# Mutating a minibinder against a ubiquinol-cytochrome c chaperone domain protein

The target is a ubiquinol-cytochrome c chaperone domain-containing protein from Hyphomicrobiales, possibly a single domain of it: MIFGLFGRKRARMAPVNALLERIVGASREPALYLQGGVPDNFEGRFEALTLHLFLVLRRLRELPAPAADAAQDLIDAAFAYLELGFRQGGISDVAVPKRMKKIGRSFYGRLGGYEEALAAEDGGAFAAALTRNIAPGIDAVALARHIKAAAAVLATRSLDDILAADPLFPPFADSKPT

The starting design is a 74-residue minibinder: DDVVDDDDWLLLVVVMVLNKKDVLVVTFGEVKSTSKRMTKKEAKKLVKKLKKNKKYKVVLKKSGNILWVILIKA

Predicted complex (target, then binder):
């Protein structure tokens, strides 16, 4: 086996893989779907994952070295995770690259669009972006509030804190049934 | 939000800003994707080189911290 089982890259990737697992876990919090209205299907889970990745990547961009290395590794891990999901779901080897192109376009489109919406002077721009990107039936105000609260928590974290944090994000509103 | 038909493009190159100095360049090719960190200066040179290649029509699109370089069969 010649794939990097040893050395500095392998050691660096283990914390990033654990970080990705916590991001995936947060993106699957039931309250996002039950109360937030995110569709409980592949598309909705992709949108929720992309939102949580956006938050972490945005914070990493503000942090000093080696945060850029962590951001690259996190993106690589996220796309490996998505690609593996396609293959395990039965997508053929020849079809996977086309699927990855489509998912890549969507992912980076979301990152760019959410960044623009957060920078906009209109305080409702982010909730509008969520509605456009996810579904018209979501509670966009509650989801936007959650994402902004998560961003505020992340704004206090160093790279080491992010890599070690569990939980990494606040829970979405009280999810208990009434 | 895509303005280019997925069936027409051969290569998607995404340039994402990582900080003041660095970008991540992600290439989605026919076989597999790759990523490479480089400086903003290096990325500008790469984009200029891609634009000069007559085998492709190049579409550029910018959104937030993302630059899209879409290569379409000429």
């Amino acid at each position: 086996m010649i794939f990097g089982l040893f050395g500095r890259k392998r050691a660096r990737m283990a914390p990033v893989n654990a970080l990705l697992e916590r991001i995936v876990g947060a993106s699957r919090e039931p309250a996002l779907y039950l109360q937030g209205g995110v569709p409980d299907n592949f598309e909705g889970r992709f949108e929720a994952l992309t939102l949580h990745l956006f938050l972490v990547l945005r914070r990493l961009r503000e942090l000093p070295a080696p945060a850029a290395d962590a951001a690259q590794d996190l993106i690589d891990a996220a796309f490996a995770y998505l690609e593996l999901g396609f293959r395990q779901g039965g997508i053929s080897d020849v079809a996977v690259p086309k699927r990855m192109k489509k998912i890549g376009r969507s992912f980076y489109g979301r990152l760019g669009g959410y960044e623009e919406a957060l920078a906009a002077e209109d305080g409702g721009a982010f909730a509008a972006a969520l509605t456009r990107n996810i579904a018209p039936g979501i509670d966009a105000v509650a989801l936007a509030r959650h994402i902004k609260a998560a961003a505020a928590v992340l704004a206090t974290r160093s790279l080491d804190d992010i890599l070690a944090a569990d939980p990494l994000f606040p829970p979405f509103a009280d999810s208990k049934p009434t | 939000d895509d303005v280019v038909d997925d069936d027409d493009w051969l290569l998607l190159v995404v340039v994402m800003v990582l900080n003041k100095k660095d970008v991540l360049v992600v290439t989605f090719g026919e076989v597999k994707s790759t990523s490479k960190r480089m400086t903003k200066k290096e990325a500008k040179k790469l984009v200029k080189k891609l634009k000069k290649n007559k085998k492709y029509k190049v579409v550029l699109k910018k959104s937030g911290n993302i630059l899209w370089v879409i290569l379409i069969k000429a």

The site is helical. On the target, I75, F79 and Y108 form a hydrophobic patch, while G104, G109 and G112 leave helix backbone accessible. Basic K98, K101, K102 and R105 make up one charged region, and D69, D76 and E116 supply negative charge elsewhere. The binder lays its strands across this surface, with its acidic N-terminal loop beside the basic residues.

All structures and binding changes here are computed, not measured, with outcomes reflecting how a model rates each variant's interface. Each step mutates the reference, meaning the best design so far, and is compared with it.

## Step 1: W68Q

The binder's W68, in strand 5, rests against target R105, Y108 and G109. With glutamine there, the modelled interaction gets much weaker, and the starting design remains the reference. The variant cannot be placed reliably on the target. Losing a broad aromatic surface may be responsible, at least in this sequence background.

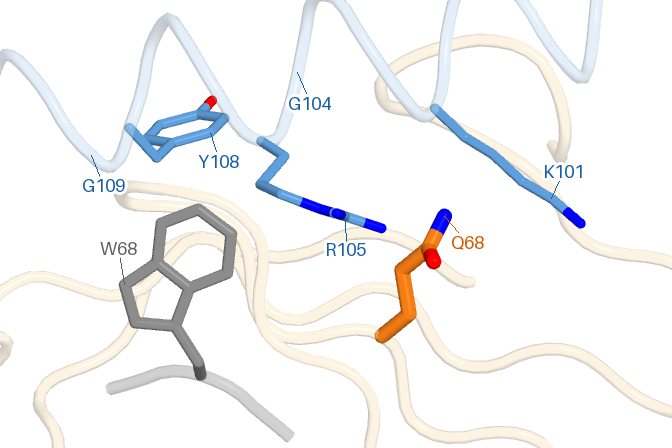
W68Q overlaid on the earlier pose, with the old side chain gray, the new one orange, and target residues including R105, Y108 and G109 blue. In every panel, a dashed line is a polar contact in that particular model; a bond that most other predictions lack is treated as absent in the text.

## Step 2: E30K

This mutation reverses the charge of a binder loop residue that only grazes target P97 and K101. The predicted effect is positive, and E30K is carried forward. K30 still just brushes target K101; elsewhere, binder R37 gains packing against target D69 and binder M16 loses it against target I75. Lysine is an odd fit beside a basic patch, and its own contacts do not explain the gain.

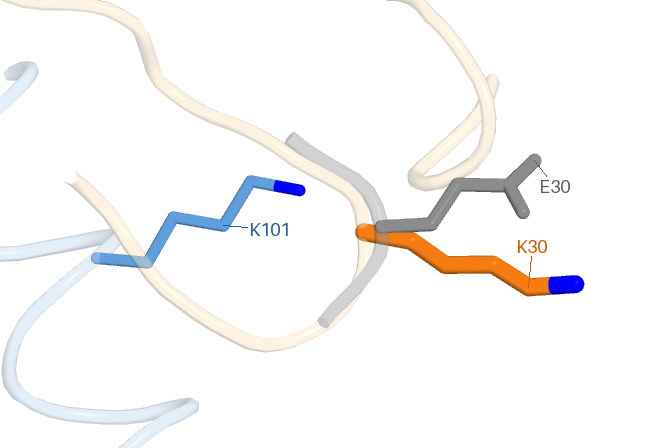
E30K beside target K101, with the old binder overlaid on the new pose.

## Step 3: M16G

In binder strand 1, M16 leans on target Y108, and glycine removes its side chain altogether. The variant scores far below the reference and is set aside. No dependable binding mode emerges. Glycine probably leaves a gap over the hydrophobic patch, and it may also loosen the strand.

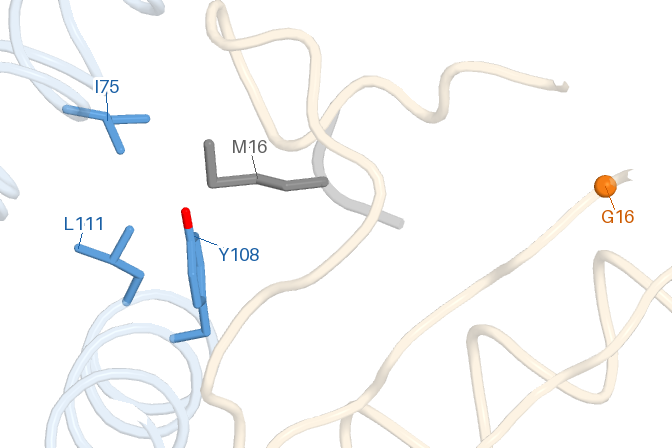
M16G on the earlier pose, near target I75, Y108 and L111.

## Step 4: W68Q

The same substitution is now made alongside K30, where binder W68 contacts target R105 and Y108. This time it is predicted to improve binding, and it joins the reference.

Q68 only skims target R105, Y108 and G109, but the binder's N-terminal loop engages more: D6 meets target K102, D7 forms a salt bridge with target K98, and W9 makes a backbone hydrogen bond to target K101. Binder V17 and V26 lose packing against target R61 and Y108, respectively. Only E30K separates this from step 1, so the mutation's effect depends on its background. Perhaps K30 favors a seating in which the loop can take over from the large ring.

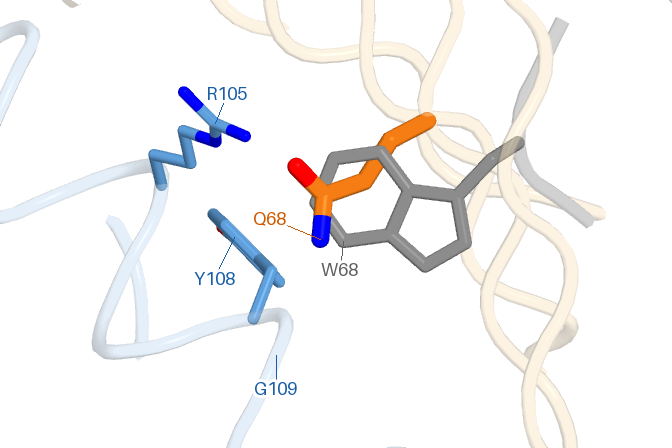
W68Q with target R105, Y108 and G109.

## Step 5: M16F, V26A and K36I

All three sit in binder strands. M16 lies against target I75 and Y108, while V26 and K36 make glancing contact with target Y108 and Q72, respectively. The predicted effect is strongly negative, so the reference stands. The model finds no convincing placement. A rigid ring at 16 or a cavity at 26 could disturb the hydrophobic center, but the mutations cannot be separated.

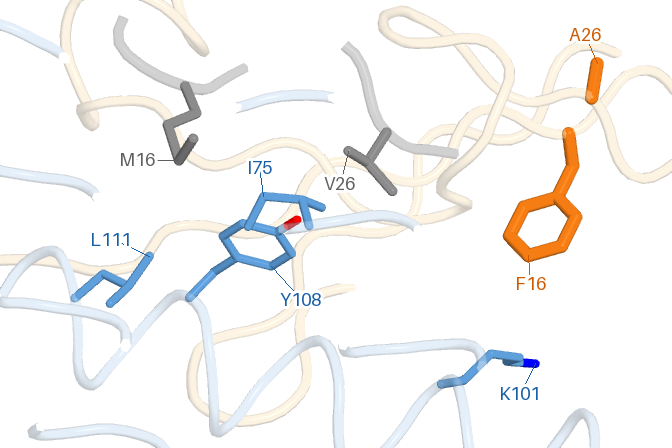
M16F and V26A on the earlier pose, with target I75, K101, Y108 and L111.

## Step 6: W9D, V26W and R37D

Binder W9 has packing and a backbone hydrogen bond with target K101, and binder V26 just reaches target Y108. R37, in binder strand 3, covers target A68 and pairs with target D69. Together the mutations are predicted to impair binding severely, and none is kept. The complex has no trustworthy geometry. R37D is a plausible culprit, since it would turn a salt bridge into repulsion, though it is not tested alone.

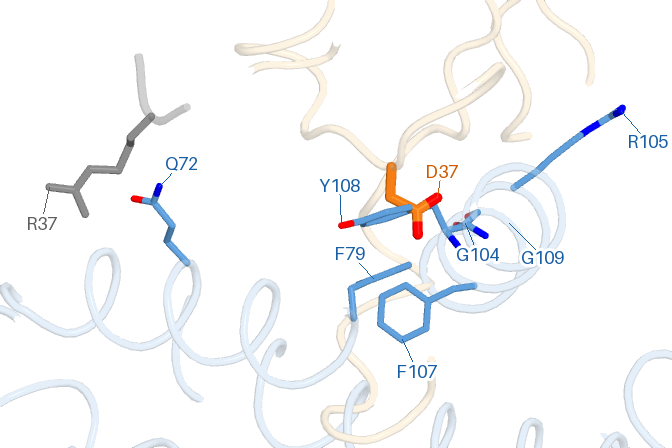
R37D on the earlier pose, with target residues including Q72, F79 and Y108.

## Step 7: D6W

In the binder's N-terminal loop, D6 sits against target K102 and forms a salt bridge with target R105. The tryptophan variant scores far below the reference, so D6 stays. Its position on the target is uncertain, and either the lost charge or the added bulk could be the cause.

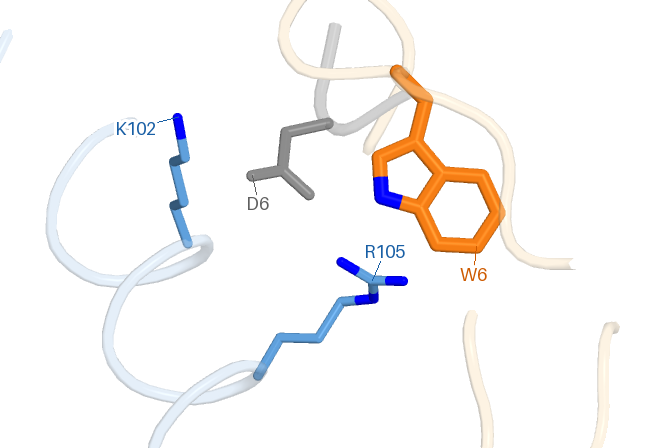
D6W with target K102 and R105.

## Step 8: W9Q, R37Y and Q68I

These mutations replace the binder's W9 at target K101, its R37 at target A68 and D69, and its Q68, which lightly meets target R105, Y108 and G109. The modelled interaction becomes far weaker, leaving the reference unchanged. Again there is no reliable pose to inspect. Loss of the arginine's salt bridge is a shared suspect with step 6, but both variants also put a polar residue at position 9.

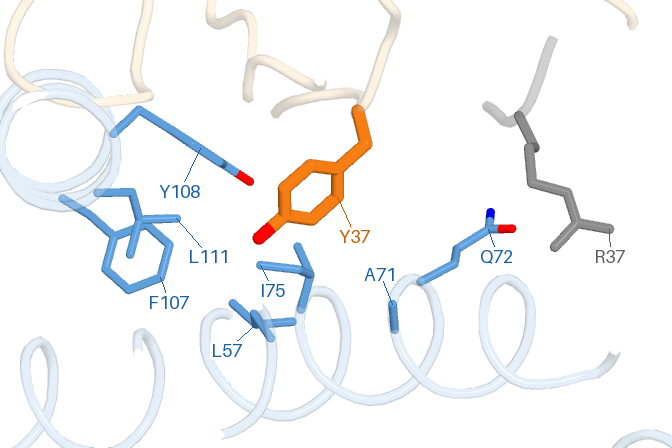
R37Y on the earlier pose, with target residues including A71, Q72 and I75.

## Step 9: L24T, V26W and G29S

L24, in binder strand 2, nestles against target Q72 and I75; binder V26 and G29 have marginal contacts with target Y108 and K101, respectively. The combination scores below the reference and is dropped.

T24 hydrogen bonds to target Q72, and S29 grazes target P97. W26 spreads across target I75, D76, F79 and Y108, hydrogen bonding to the last. Meanwhile, binder V4 loses its backbone hydrogen bond to target R105, and binder D6 loses its hold on target K102 and R105. Extra bulk in the center may come at the expense of the acidic loop.

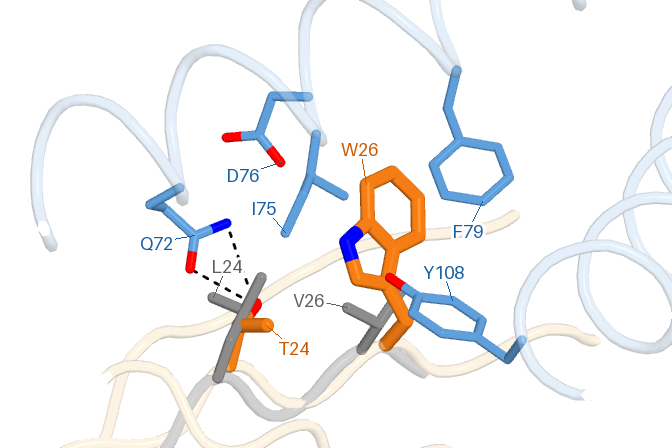
V26W and L24T with target Q72, I75, D76, F79 and Y108.

## Step 10: S35Y

The small S35, in binder strand 3, hydrogen bonds to target Q72 and D76. Tyrosine has a negative predicted effect, and serine is retained. Y35 lies against target I75, and binder V17 regains contact with target R61, but the hydrogen bonds disappear. The added packing apparently fails to repay the loss of well-placed polar interactions.

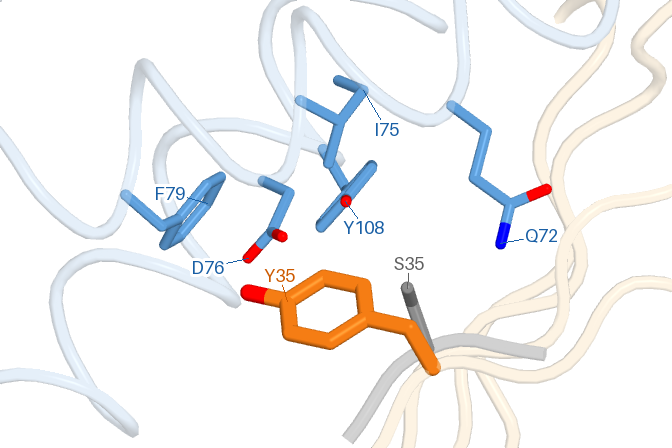
S35Y among target Q72, I75, D76, F79 and Y108.

## Step 11: D6T

Threonine puts a neutral side chain of similar size in place of binder D6, the partner of target K102 and R105. It is predicted to impair binding greatly and is not adopted. As with tryptophan, the binder cannot be positioned with confidence. Since small and large replacements fare alike, the negative charge is probably what matters.

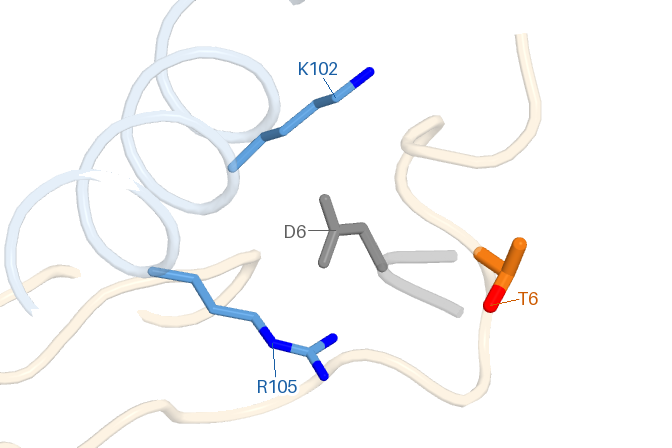
D6T on the earlier pose, beside target K102 and R105.

## Step 12: W9V, V31T and G64A

These positions all lie in binder loops. W9 contacts target K101, V31 skims target P97, and G64 makes a backbone hydrogen bond to target E116. The modelled interaction gets stronger, and all three mutations enter the reference.

V9 keeps the packing against target K101 without the backbone hydrogen bond, and T31 remains peripheral. A64 retains its hydrogen bond and adds contact with target G112 and E115. Elsewhere, binder V4 and L12 settle against target R105 and G104, respectively, and binder Q68 hydrogen bonds to the backbone of target R105, while binder M16 leaves target Y108. The new methyl at 64 may fill space over the helix, but no variant isolates it.

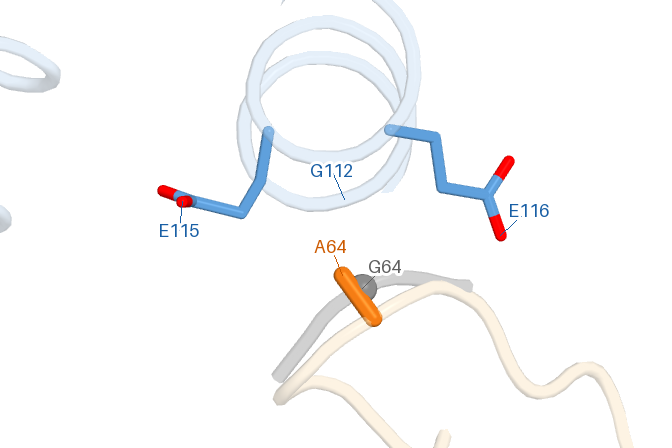
G64A with target G112, E115 and E116.

## Step 13: V4I

Near the binder's N terminus, V4 rests on target R105. Isoleucine scores about level with the reference, which keeps valine. I4 makes the same contact, suggesting that the extra carbon has little to add.

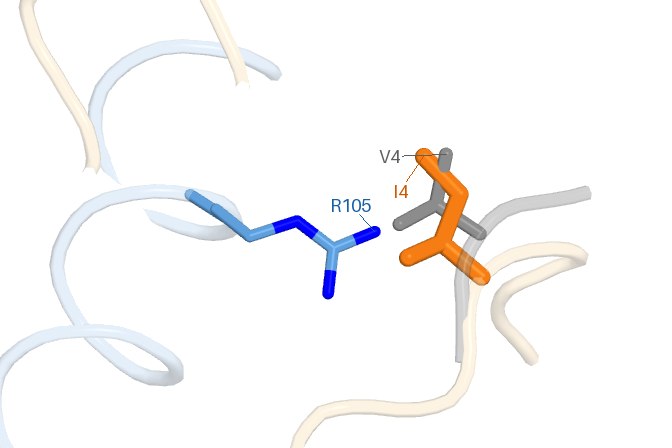
V4I beside target R105.

## Step 14: L10A

L10, in binder strand 1, has only slight contact with target K101. Shortening it to alanine leaves predicted binding essentially unchanged, and the reference holds. A10 is similarly marginal, while binder M16 picks up target L111. The leucine side chain seems to contribute little to the interface.

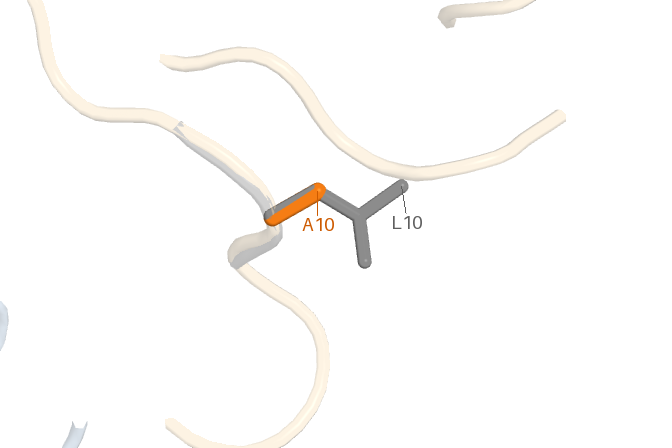
L10A, with no target residue near enough to be drawn.

## Step 15: V4E, F28Y and Q68W

F28, in binder strand 2, is surrounded by target F79, M100, K101, G104 and Y108. Binder V4 contacts target R105, and binder Q68 bonds to that arginine's backbone while leaning on target Y108. The variant scores far below the reference and goes no further.

E4 hardly reaches target R105, and Y28 keeps the old neighbors except target M100. W68 meets target Y108 and G109 but lacks the hydrogen bond. Binder L12 loses target G104, although binder V9 gains a backbone hydrogen bond to target K101 and binder M16 returns to target Y108. A hydroxyl in a snug hydrophobic site could be costly, and step 4 already favors glutamine over tryptophan when K30 is present. The blame may be shared.

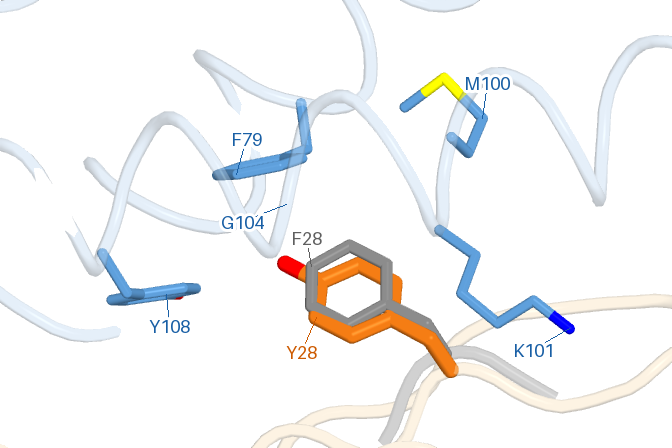
F28Y among target F79, M100, K101, G104 and Y108.

## Step 16: M16I

Binder M16, now lying against target I75, becomes a branched hydrophobic residue of similar size. The predicted effect is neutral, so methionine stays. I16 contacts target Y108 instead, and binder V9 and L24 lose packing against target K101 and I75, respectively. Set beside M16G, this suggests that the position needs nonpolar bulk more than methionine in particular.

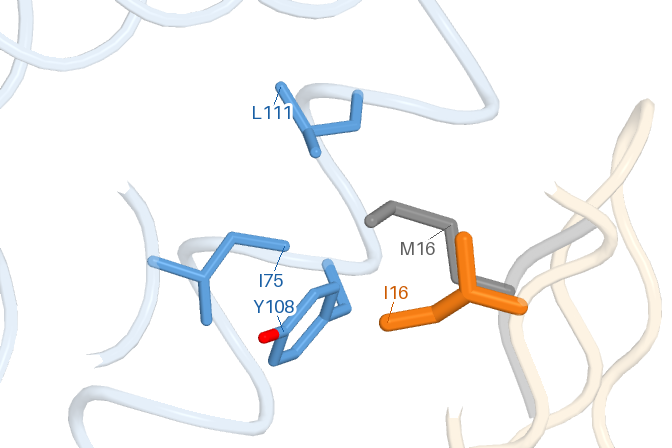
M16I with target I75, Y108 and L111.

## Step 17: S63D

S63, in binder strand 4, sits over target G112 and hydrogen bonds both to its backbone and to target E116. With aspartate, the modelled interaction is about as strong as before, and the reference is unchanged. D63 stays over target G112 but loses the hydrogen bonds and brings like charge near target E116, while binder A64 loses target G112. The contacts do not explain why this costs so little.

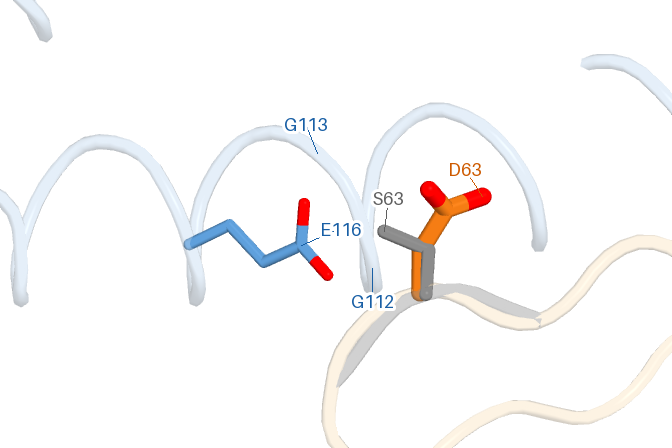
S63D with target G112, G113 and E116.

## Step 18: L11F, G29L and Q68F

Binder L11 and G29 both brush target K101, with G29 also grazing target P97. Binder Q68 engages the backbone of target R105 and lies against target Y108. The set is predicted to impair binding and is not carried forward.

F11 remains marginal, L29 has no consistent target contact, and F68 keeps only target Y108. Binder F28 loses target M100, and binder V9 trades packing for a backbone hydrogen bond at target K101. The missing glutamine hydrogen bond may matter, as may the loss of a flexible glycine next to F28.

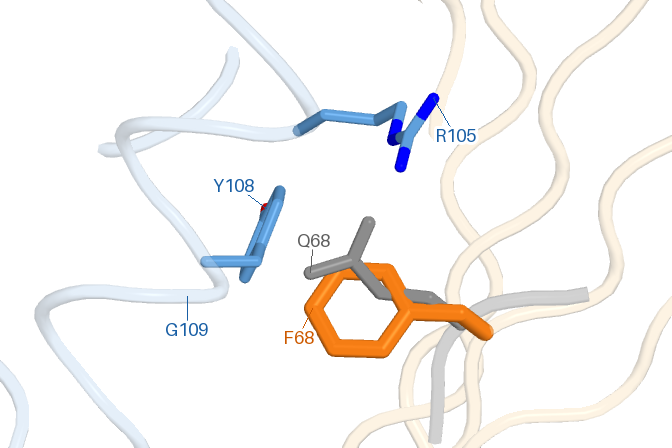
Q68F with target R105, Y108 and G109.

## The best design

The best design is the reference from step 12, which carries W9V, E30K, V31T, G64A and W68Q. It scores far above the start, and its interface is predicted with confidence.

Its sequence is: DDVVDDDDVLLLVVVMVLNKKDVLVVTFGKTKSTSKRMTKKEAKKLVKKLKKNKKYKVVLKKSANILQVILIKA

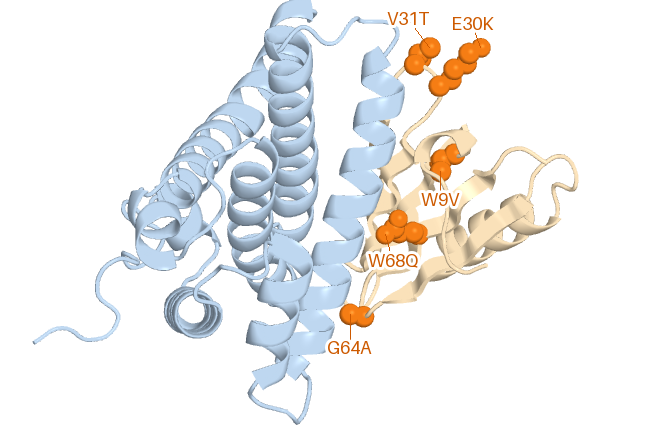
The whole final complex, with the target pale blue, the binder pale orange, and side chains that differ from the start as orange spheres.

## What this target wants from a binder

The predictions favor a hydrophobic center of moderate bulk. Binder V14, M16, L24, F28 and I66 cover the patch around target I75, F79 and Y108, with F28 reaching most widely. Position 16 accepts methionine or isoleucine, but not glycine. Variants with aromatic residues at 16 or 26, or tyrosine at 28, score lower, though always in company with other mutations.

Around that center, the predictions favor matched polar partners. The clearest case is aspartate at binder position 6, facing target K102 and R105, where both neutral replacements are very costly. Binder D7 and R37 pair with target K98 and D69, respectively, although neither is tested alone. At binder position 35, a small hydrogen-bonding serine suits target Q72 and D76 better than tyrosine does.

Along the helix bearing target R105 and G112, the predictions favor glutamine at binder position 68, provided lysine occupies position 30, and alanine at 64 as part of a group of mutations. Binder positions 4, 10 and 63 tolerate the single substitutions tried. The main thing to avoid is trading salt bridges or hydrogen bonds for bulk, since a side chain can touch more of this target while the modelled interaction gets weaker.